Client: Which surface does this nanobody cover on its target, a pyridoxamine 5'-phosphate oxidase family protein from Chloroflexota?

Target sequence: MKQITRNIDLNAARDLLERVPRACIAFAHDDEPWAQPVALVWHDNRYRVGIPQTADLQPDSGQEVVLLVDEGIYFFDLRAIYIRGHVQPTEAPTNVPSGYTWFELLPLKTVAWDYGTLREVNDER

Starting nanobody: EVQLVESGGGLVQTGDSLRLSCAASGSTYDIYPMAWFRQAPGKQRELVARVFGDGSTEYADFAKVRFTISRDTAKQTVYLQMSSLRPEDTAVYYCAVFYFTFAYWGQGTQVTVSS

Predicted starting complex, target first:
């Protein structure tokens, strides 16, 4: 029995949190899934998510959300960090532009993926 | 807020060398990545080189051999040493500092390489 995994050590994907190539959150609203591109500031091991004030929806205080930070153009170049947790309103971080509503994400589960690593293992066969 | 001031651009001939400088003022940014980008007329802005807080570097393929990025953290200054310049290197060169999602840009410095 063979299982395929794309999970990697979180430290191997730490650069995604430092560069933030793109970030979005997903959350439920009226029993429907919603996704929103967001800003992320990861400072002092705190996840602060900025949602544009022009966005159609904001998560509720205490709501469980998923944050995804990812990069890649092709399937086998994809890397991502998935963070599930609860959000609460917070003050804007220093040195950020106006126009965002800020939440702190309190993580419950973090997973990192690297599709390129799986592709390289298969090539050895 | 951070201000970035580029200098060192100008008109040079094919084969010349040129050193660009970018001074950051305001808050200390020595732990955040700094980079050079360039934009030729009618083209998209493209990465030339980046230096991270730990000193590691990243280069575009066209820059790996001919260009060197370096940082003087005491002066909050990043440099781009350009060698063996070609007309295709003609562009406005921009300095940037990255604060997670956000990028802060300088005004740019023109580099023109004649044949």
């Amino acid at each position: 029995m063979k299982q395929i995994t794309r999970n990697i050590d979180l430290n191997a994907a730490r650069d995604l949190l430092e560069r933030v190539p793109r970030a979005c959150i997903a959350f439920a609203h009226d029993d429907e899934p919603w996704a929103q591109p967001v800003a992320l500031v990861w400072h002092d091991n705190r996840y602060r998510v900025g949602i544009p004030q022009t966005a159609d929806l904001q998560p509720d205080s205490g709501q469980e959300v998923v944050l995804l930070v990812d990069e890649g153009i092709y399937f086998f170049d994809l890397r991502a960090i998935y963070i599930r947790g609860h959000v609460q309103p917070t003050e804007a971080p220093t040195n950020v532009p106006s126009g965002y509503t800020w939440f702190e994400l309190l993580p419950l589960k973090t997973v990192a993926w690297d599709y390129g690593t799986l592709r390289e293992v298969n090539d050895e066969r | 807020e951070v201000q970035l001031v580029e200098s060192g651009g100008g008109l040079v001939q094919t084969g010349d060398s040129l050193r660009l400088s970018c001074a950051a003022s305001g808050s200390t940014y020595d732990i955040y990545p700094m980079a050079w980008f360039r934009q030729a007329p009618g083209k998209q802005r493209e990465l030339v080189a980046r230096v991270f807080g730990d000193g590691s570097t990243e280069y575009a393929d066209f820059a790996k051999v001919r260009f060197t990025i370096s940082r003087d953290t005491a002066k909050q200054t990043v440099y781009l040493q350009m060698s063996s310049l070609r007309p295709e290197d003609t562009a406005v060169y921009y300095c940037a500092v990255f604060y997670f999602t956000f990028a802060y840009w300088g005004q740019g410095t023109q580099v023109t390489v004649s044949s």

Consultant: It spans a charged helix around R19, a strand running through A39, L40 and V41, and a loop around N95 and V96, beside the target's Y100 and W102. Numbering is sequential along each chain, without an antibody scheme. All structures and changes in binding here are computed, not measured.

Client: Would G53S with F100G in the binder tighten or loosen its predicted grip?

Consultant: Tighten it, by prediction, and this variant becomes the working design. In CDR3, F100 lies against the target's L17, E18, V20, V41 and W42, whereas glycine only grazes that area. In CDR2, S53 gains side-chain and backbone hydrogen bonds to target E18. The binder's F52 also reaches target D15 and E18, and its D54 forms a salt bridge with R14. Removing the ring may let CDR2 settle against the helix, though neither substitution is isolated.

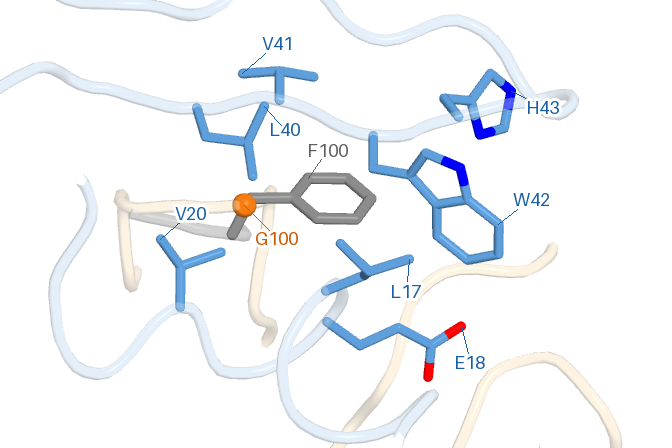
F100G near target E18, V41 and W42, with the old side chain gray, the new one orange and target residues blue. Here and below, any dashes link polar atoms that lie close in one sampled model; the text counts only contacts that most of the models share.

Client: True or false: with Y32S and Y104R, the binder is no longer expected to bind as well as the working design.

Consultant: True; predicted binding is far weaker. Y32 in CDR1 rests against target H43, and Y104 in CDR3 hydrogen-bonds to the backbone of target N95. Neither replacement keeps a steady contact, so both edges of the interface lose support.

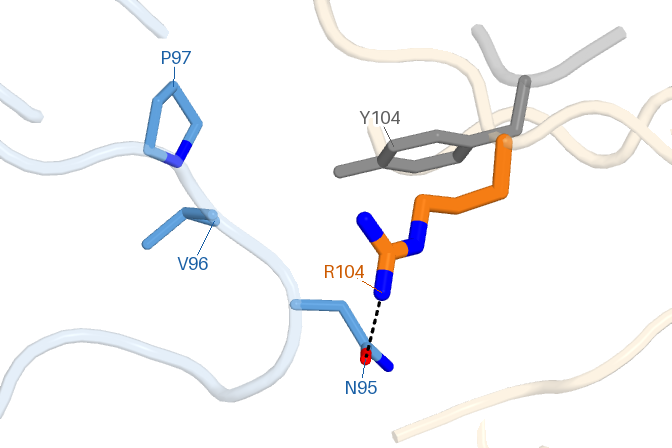
Y104R beside target N95, V96 and P97.

Client: How do Y32H and G100F change computed affinity?

Consultant: They probably lower it. H32 loses target H43. The restored phenylalanine touches target V41 and W42, but the binder's F52 leaves D15 and the salt bridge to R14 disappears. That fits the idea that bulk at binder position 100 disturbs CDR2.

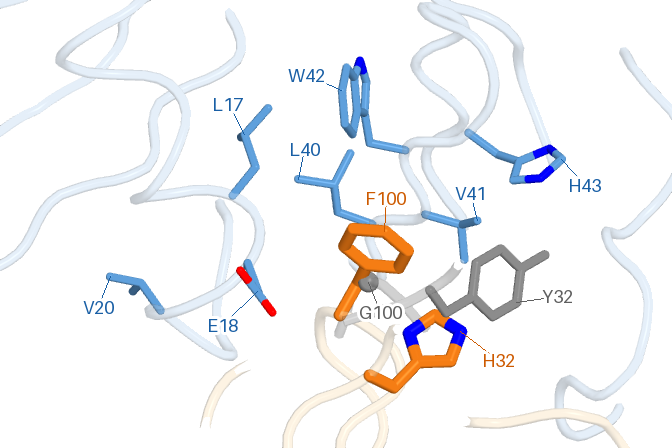
G100F and Y32H with target E18, V41, W42 and H43.

Client: With F52K and T101Y, would you predict a stronger or weaker binder?

Consultant: Weaker, as modelled. F52 covers D15, E18 and R19 on the target helix, while lysine finds no lasting partner despite the nearby acids. In CDR3, Y101 keeps the backbone pairing with target L40 but loses threonine's additional hydrogen bond to it. The binder's S53 also loses its backbone bond to E18.

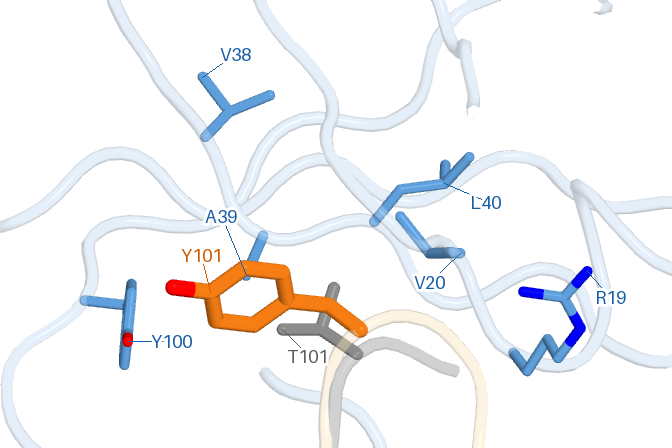
T101Y beside target V20, A39 and L40.

Client: Relative to the working design, would Y29N with G100L be expected to raise or lower binding?

Consultant: Most likely lower it, by a lot. No reliable bound arrangement emerges, so there are no new contacts to read. Y29 in CDR1 only brushes target N95 beforehand, which makes crowding by leucine the likelier suspect.

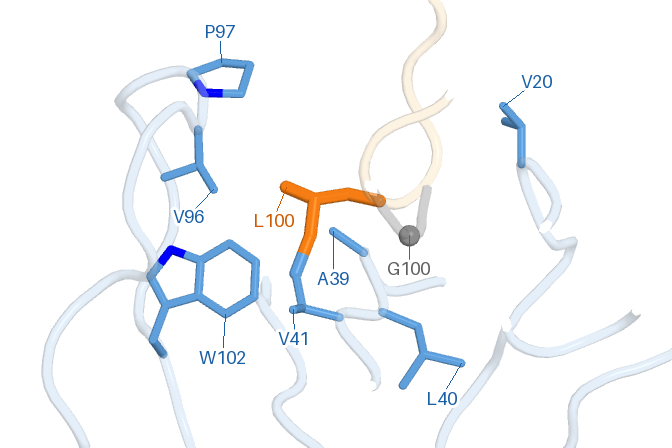
G100L near target V20, L40 and V41.

Client: Would Y99S with Y104W tighten or loosen the modelled hold?

Consultant: Neither, likely, so the working design stays. In CDR3, serine gives up tyrosine's packing against target V41, P93 and V96. Tryptophan keeps the hydrogen bond to the backbone of target N95 and also leans on that residue, so a loss and a gain may cancel.

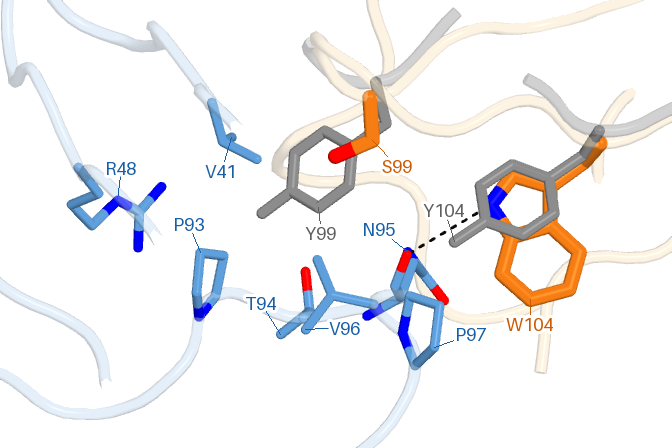
Y99S and Y104W with target V41, P93, N95 and V96.

Client: True or false: with G26D and Y99I, the binder is expected to bind less well than the working design.

Consultant: False; it is predicted to bind better, and both substitutions are carried forward. D26 in CDR1 adds a hydrogen bond to target N95 where glycine has no steady contact. I99 gives up target P93 and V96 but keeps V41, a natural partner for a branched hydrophobic side chain. Either could supply the gain.

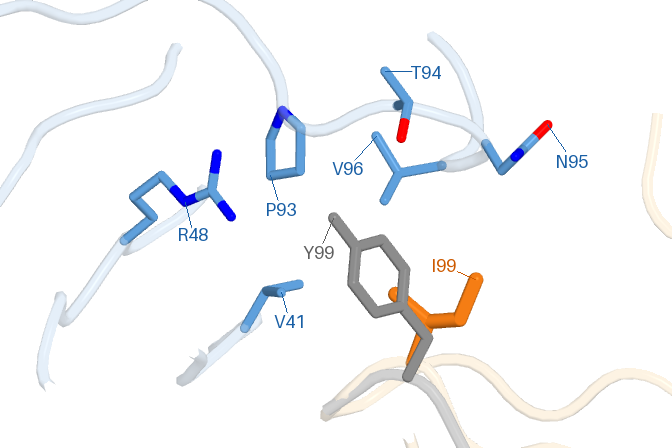
Y99I near target V41, P93 and V96.

Client: What do Y29T and I99N do to predicted affinity?

Consultant: They probably reduce it. In the working design, Y29 now rests on target N95 and hydrogen-bonds to it; threonine does neither. N99 still touches target V41 and adds hydrogen bonds to the backbone of T94 and N95. These apparently fail to compensate, perhaps because polar groups must shed water to form them.

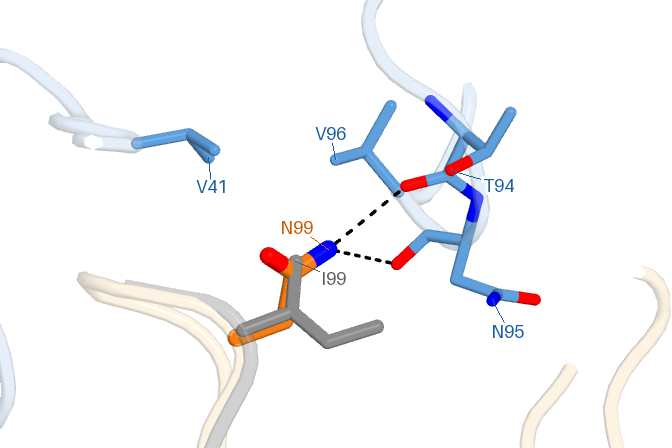
I99N beside target V41, T94 and N95.

Client: Would F102W with Y104F be expected to make a stronger or weaker binder?

Consultant: Much weaker, the predictions say. The binder's F102, in CDR3, sits in a hydrophobic pocket of target A39, V41, V96, P97, Y100 and W102. Tryptophan loses V41, suggesting a poorer fit. F104 lacks the hydroxyl to bond with the backbone of target N95, and the binder's D26 loses its bond to N95 too.

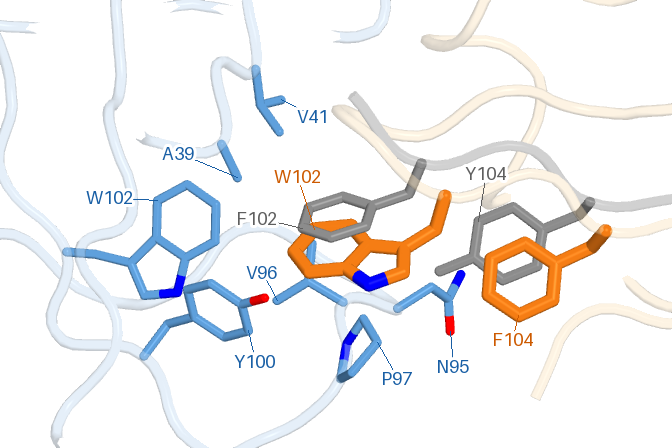
F102W and Y104F with target A39, V41, N95, Y100 and W102.

Client: Is D26E with I31N predicted to raise or lower binding?

Consultant: Raise it, most likely, and this becomes the working design. Both lie in CDR1. E26 loses the hydrogen bond to target N95, and N31 only skims target H43, which isoleucine rests against. The binder's Y32 moves onto H43, while Y29 slips off N95. These contacts do not readily explain the gain.

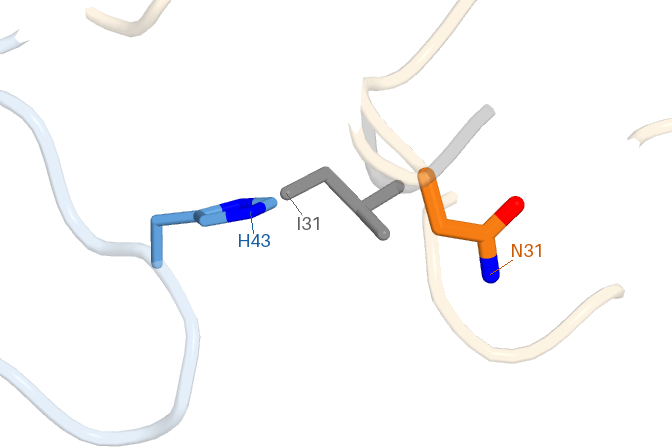
I31N beside target H43.

Client: Would S53F with E58R tighten or loosen the predicted grip?

Consultant: Loosen it greatly, as computed. F53 lies against target E18 and W42 but forfeits serine's hydrogen bonds, which now reach both R14 and E18. Also in CDR2, E58 scarcely meets target R19; arginine gains a salt bridge to D15 but approaches the like-charged R79. Lost hydrogen bonds and repulsion could both contribute.

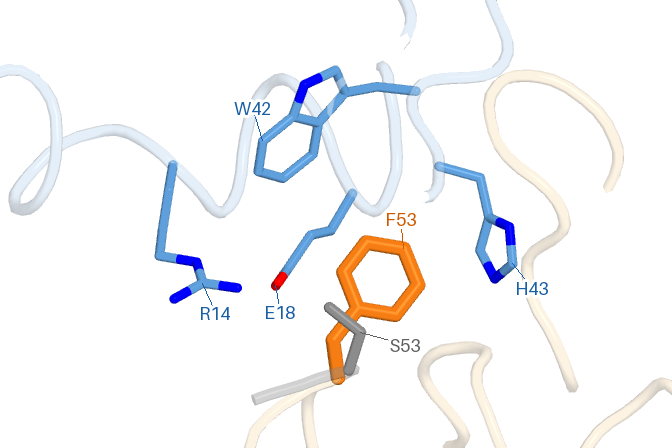
S53F near target R14, E18 and W42.

Client: True or false: Y29K with F102Q falls short of the working design.

Consultant: True, and by a wide predicted margin, with no dependable placement on the target. Y29 has only a glancing contact with target N95, whereas F102 fills the hydrophobic pocket. Putting a polar amide there is the more plausible cause.

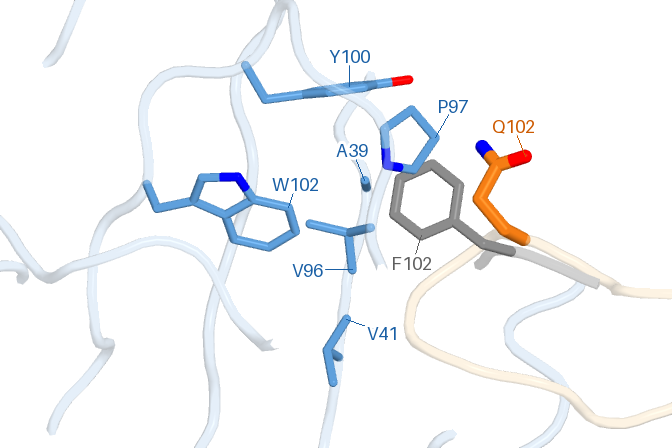
F102Q, laid onto the earlier design's pose, among target A39, V41, V96, P97, Y100 and W102.

Client: How do E26D and A103G change modelled affinity?

Consultant: They probably leave it unchanged, and neither is kept. Neither position, in CDR1 and CDR3 respectively, holds the target steadily before or after. The binder's S53 and D54 lose some contact with target R14, without evident cost.

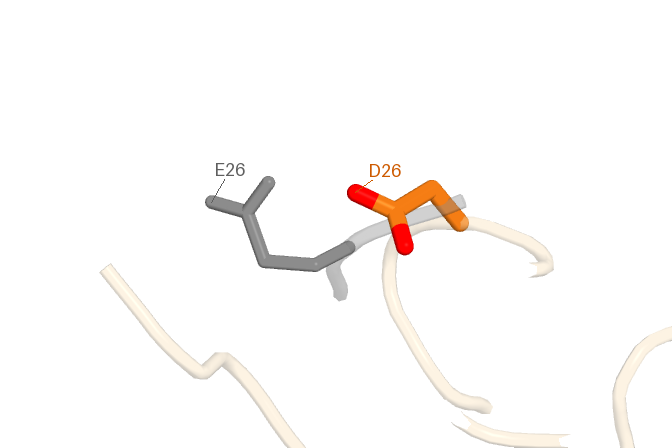
E26D, with no target residue close enough to draw.

Client: With S53R and G100W, is the binder expected to be stronger or weaker?

Consultant: Far weaker in prediction, and its position on the target becomes uncertain. Arginine would replace the serine bonded to target R14 and E18, bringing positive charge near R14. Tryptophan would need room between the target's helix and strand, where glycine takes almost none.

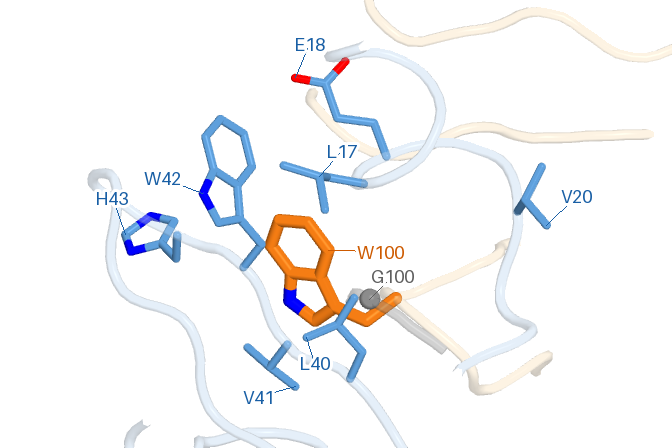
G100W near target E18, V20, V41 and W42.

Client: Would D30Y with F98W be expected to raise or lower binding?

Consultant: Lower it, most likely. D30 in CDR1 rests against target H43, and tyrosine loses that contact. In CDR3, F98 only brushes target E18, and tryptophan merely brushes R19 as well. The larger rings seem to buy no useful packing.

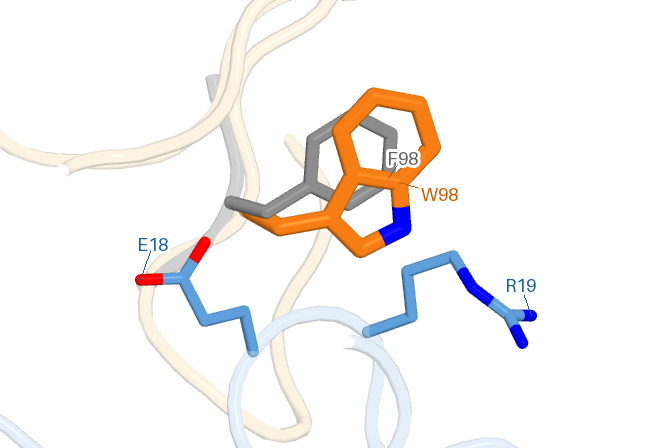
F98W near target E18 and R19.

Client: Would N31I with F52S tighten or loosen the computed hold?

Consultant: Loosen it sharply, according to the modelling. Either residue at binder position 31 hardly reaches target H43 here. S52 hydrogen-bonds to target E18 but gives up the ring's coverage of D15, E18 and R19, and the binder's S53 loses its backbone bond to E18. As with lysine, losing the ring appears to unsettle its neighbor.

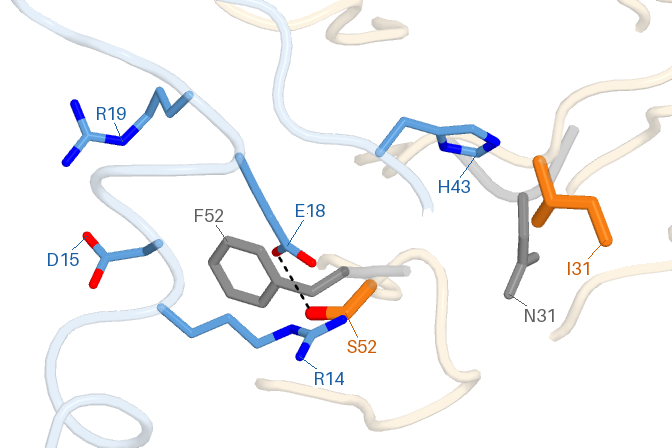
F52S and N31I with target D15, E18, R19 and H43.

Client: True or false: with D30F and G100L, the binder no longer matches the working design.

Consultant: True; expected binding drops steeply, and no trustworthy complex emerges. D30's contact with target H43 is at stake, but leucine at binder position 100 gives the same result alongside a different substitution, which points toward crowding there.

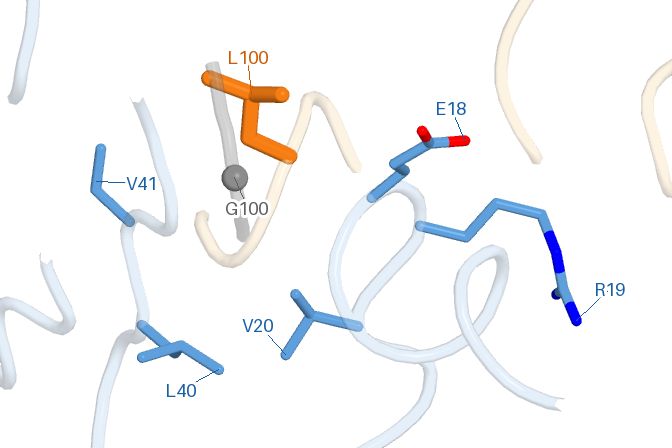
G100L near target E18, V20, L40 and V41.

Client: How do T101M and Y104N affect predicted affinity?

Consultant: They probably lower it. M101 touches target P21 and A39 but loses threonine's hydrogen bonds to L40, including the backbone pairing. N104 preserves the bond to the backbone of target N95, so the lost strand pairing is the more visible explanation.

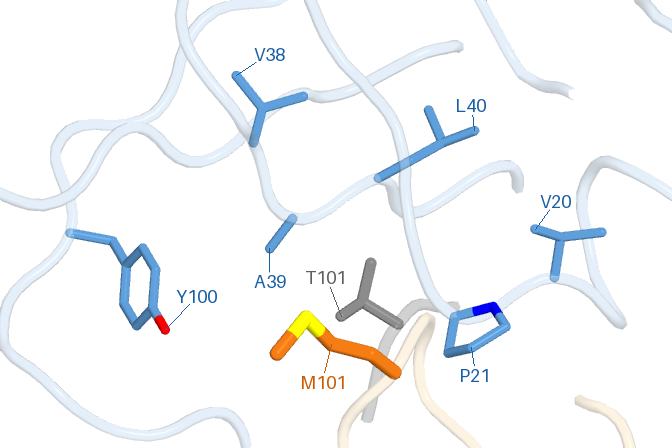
T101M beside target P21, A39 and L40.

Client: Which design is best overall?

Consultant: The one carrying G26E, I31N, G53S, Y99I and F100G. It is predicted to bind far better than the start, with a confidently modelled interface.

Final sequence: EVQLVESGGGLVQTGDSLRLSCAASESTYDNYPMAWFRQAPGKQRELVARVFSDGSTEYADFAKVRFTISRDTAKQTVYLQMSSLRPEDTAVYYCAVFIGTFAYWGQGTQVTVSS

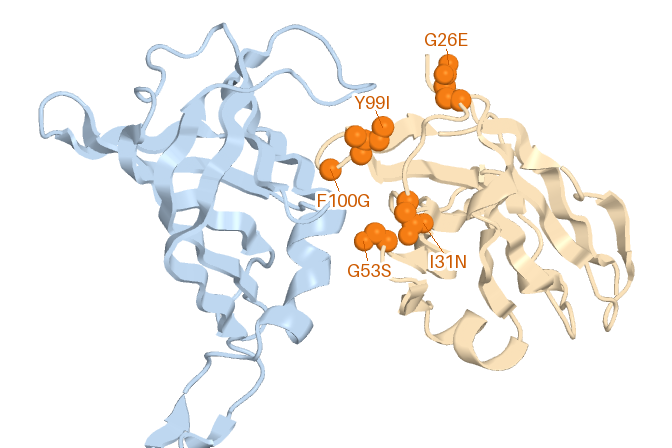
The final complex, with the target pale blue, the binder pale orange and side chains that differ from the start as orange spheres.

Client: What does this target want from a binder?

Consultant: Every variant changes a pair of residues, so individual preferences are inferences. In CDR3, the predictions favor phenylalanine at binder position 102 for the hydrophobic pocket, threonine at 101 to pair with the backbone of target L40, and glycine at 100. Isoleucine at 99 suits target V41, and tyrosine or perhaps tryptophan at 104 can donate a hydrogen bond to the backbone of target N95.

Against the target's charged helix, they favor an aromatic ring at binder position 52, a small hydrogen-bonding serine at 53 for R14 and E18, and aspartate at 54 to pair with R14. In CDR1, they favor keeping D30 and Y32 against target H43.

They disfavor bulk at binder positions 53, 100 and 101, a larger or polar residue at 102, and trading the ring at 52 for a polar side chain. Extra contacts alone do not raise predicted binding, especially when they come at the cost of these.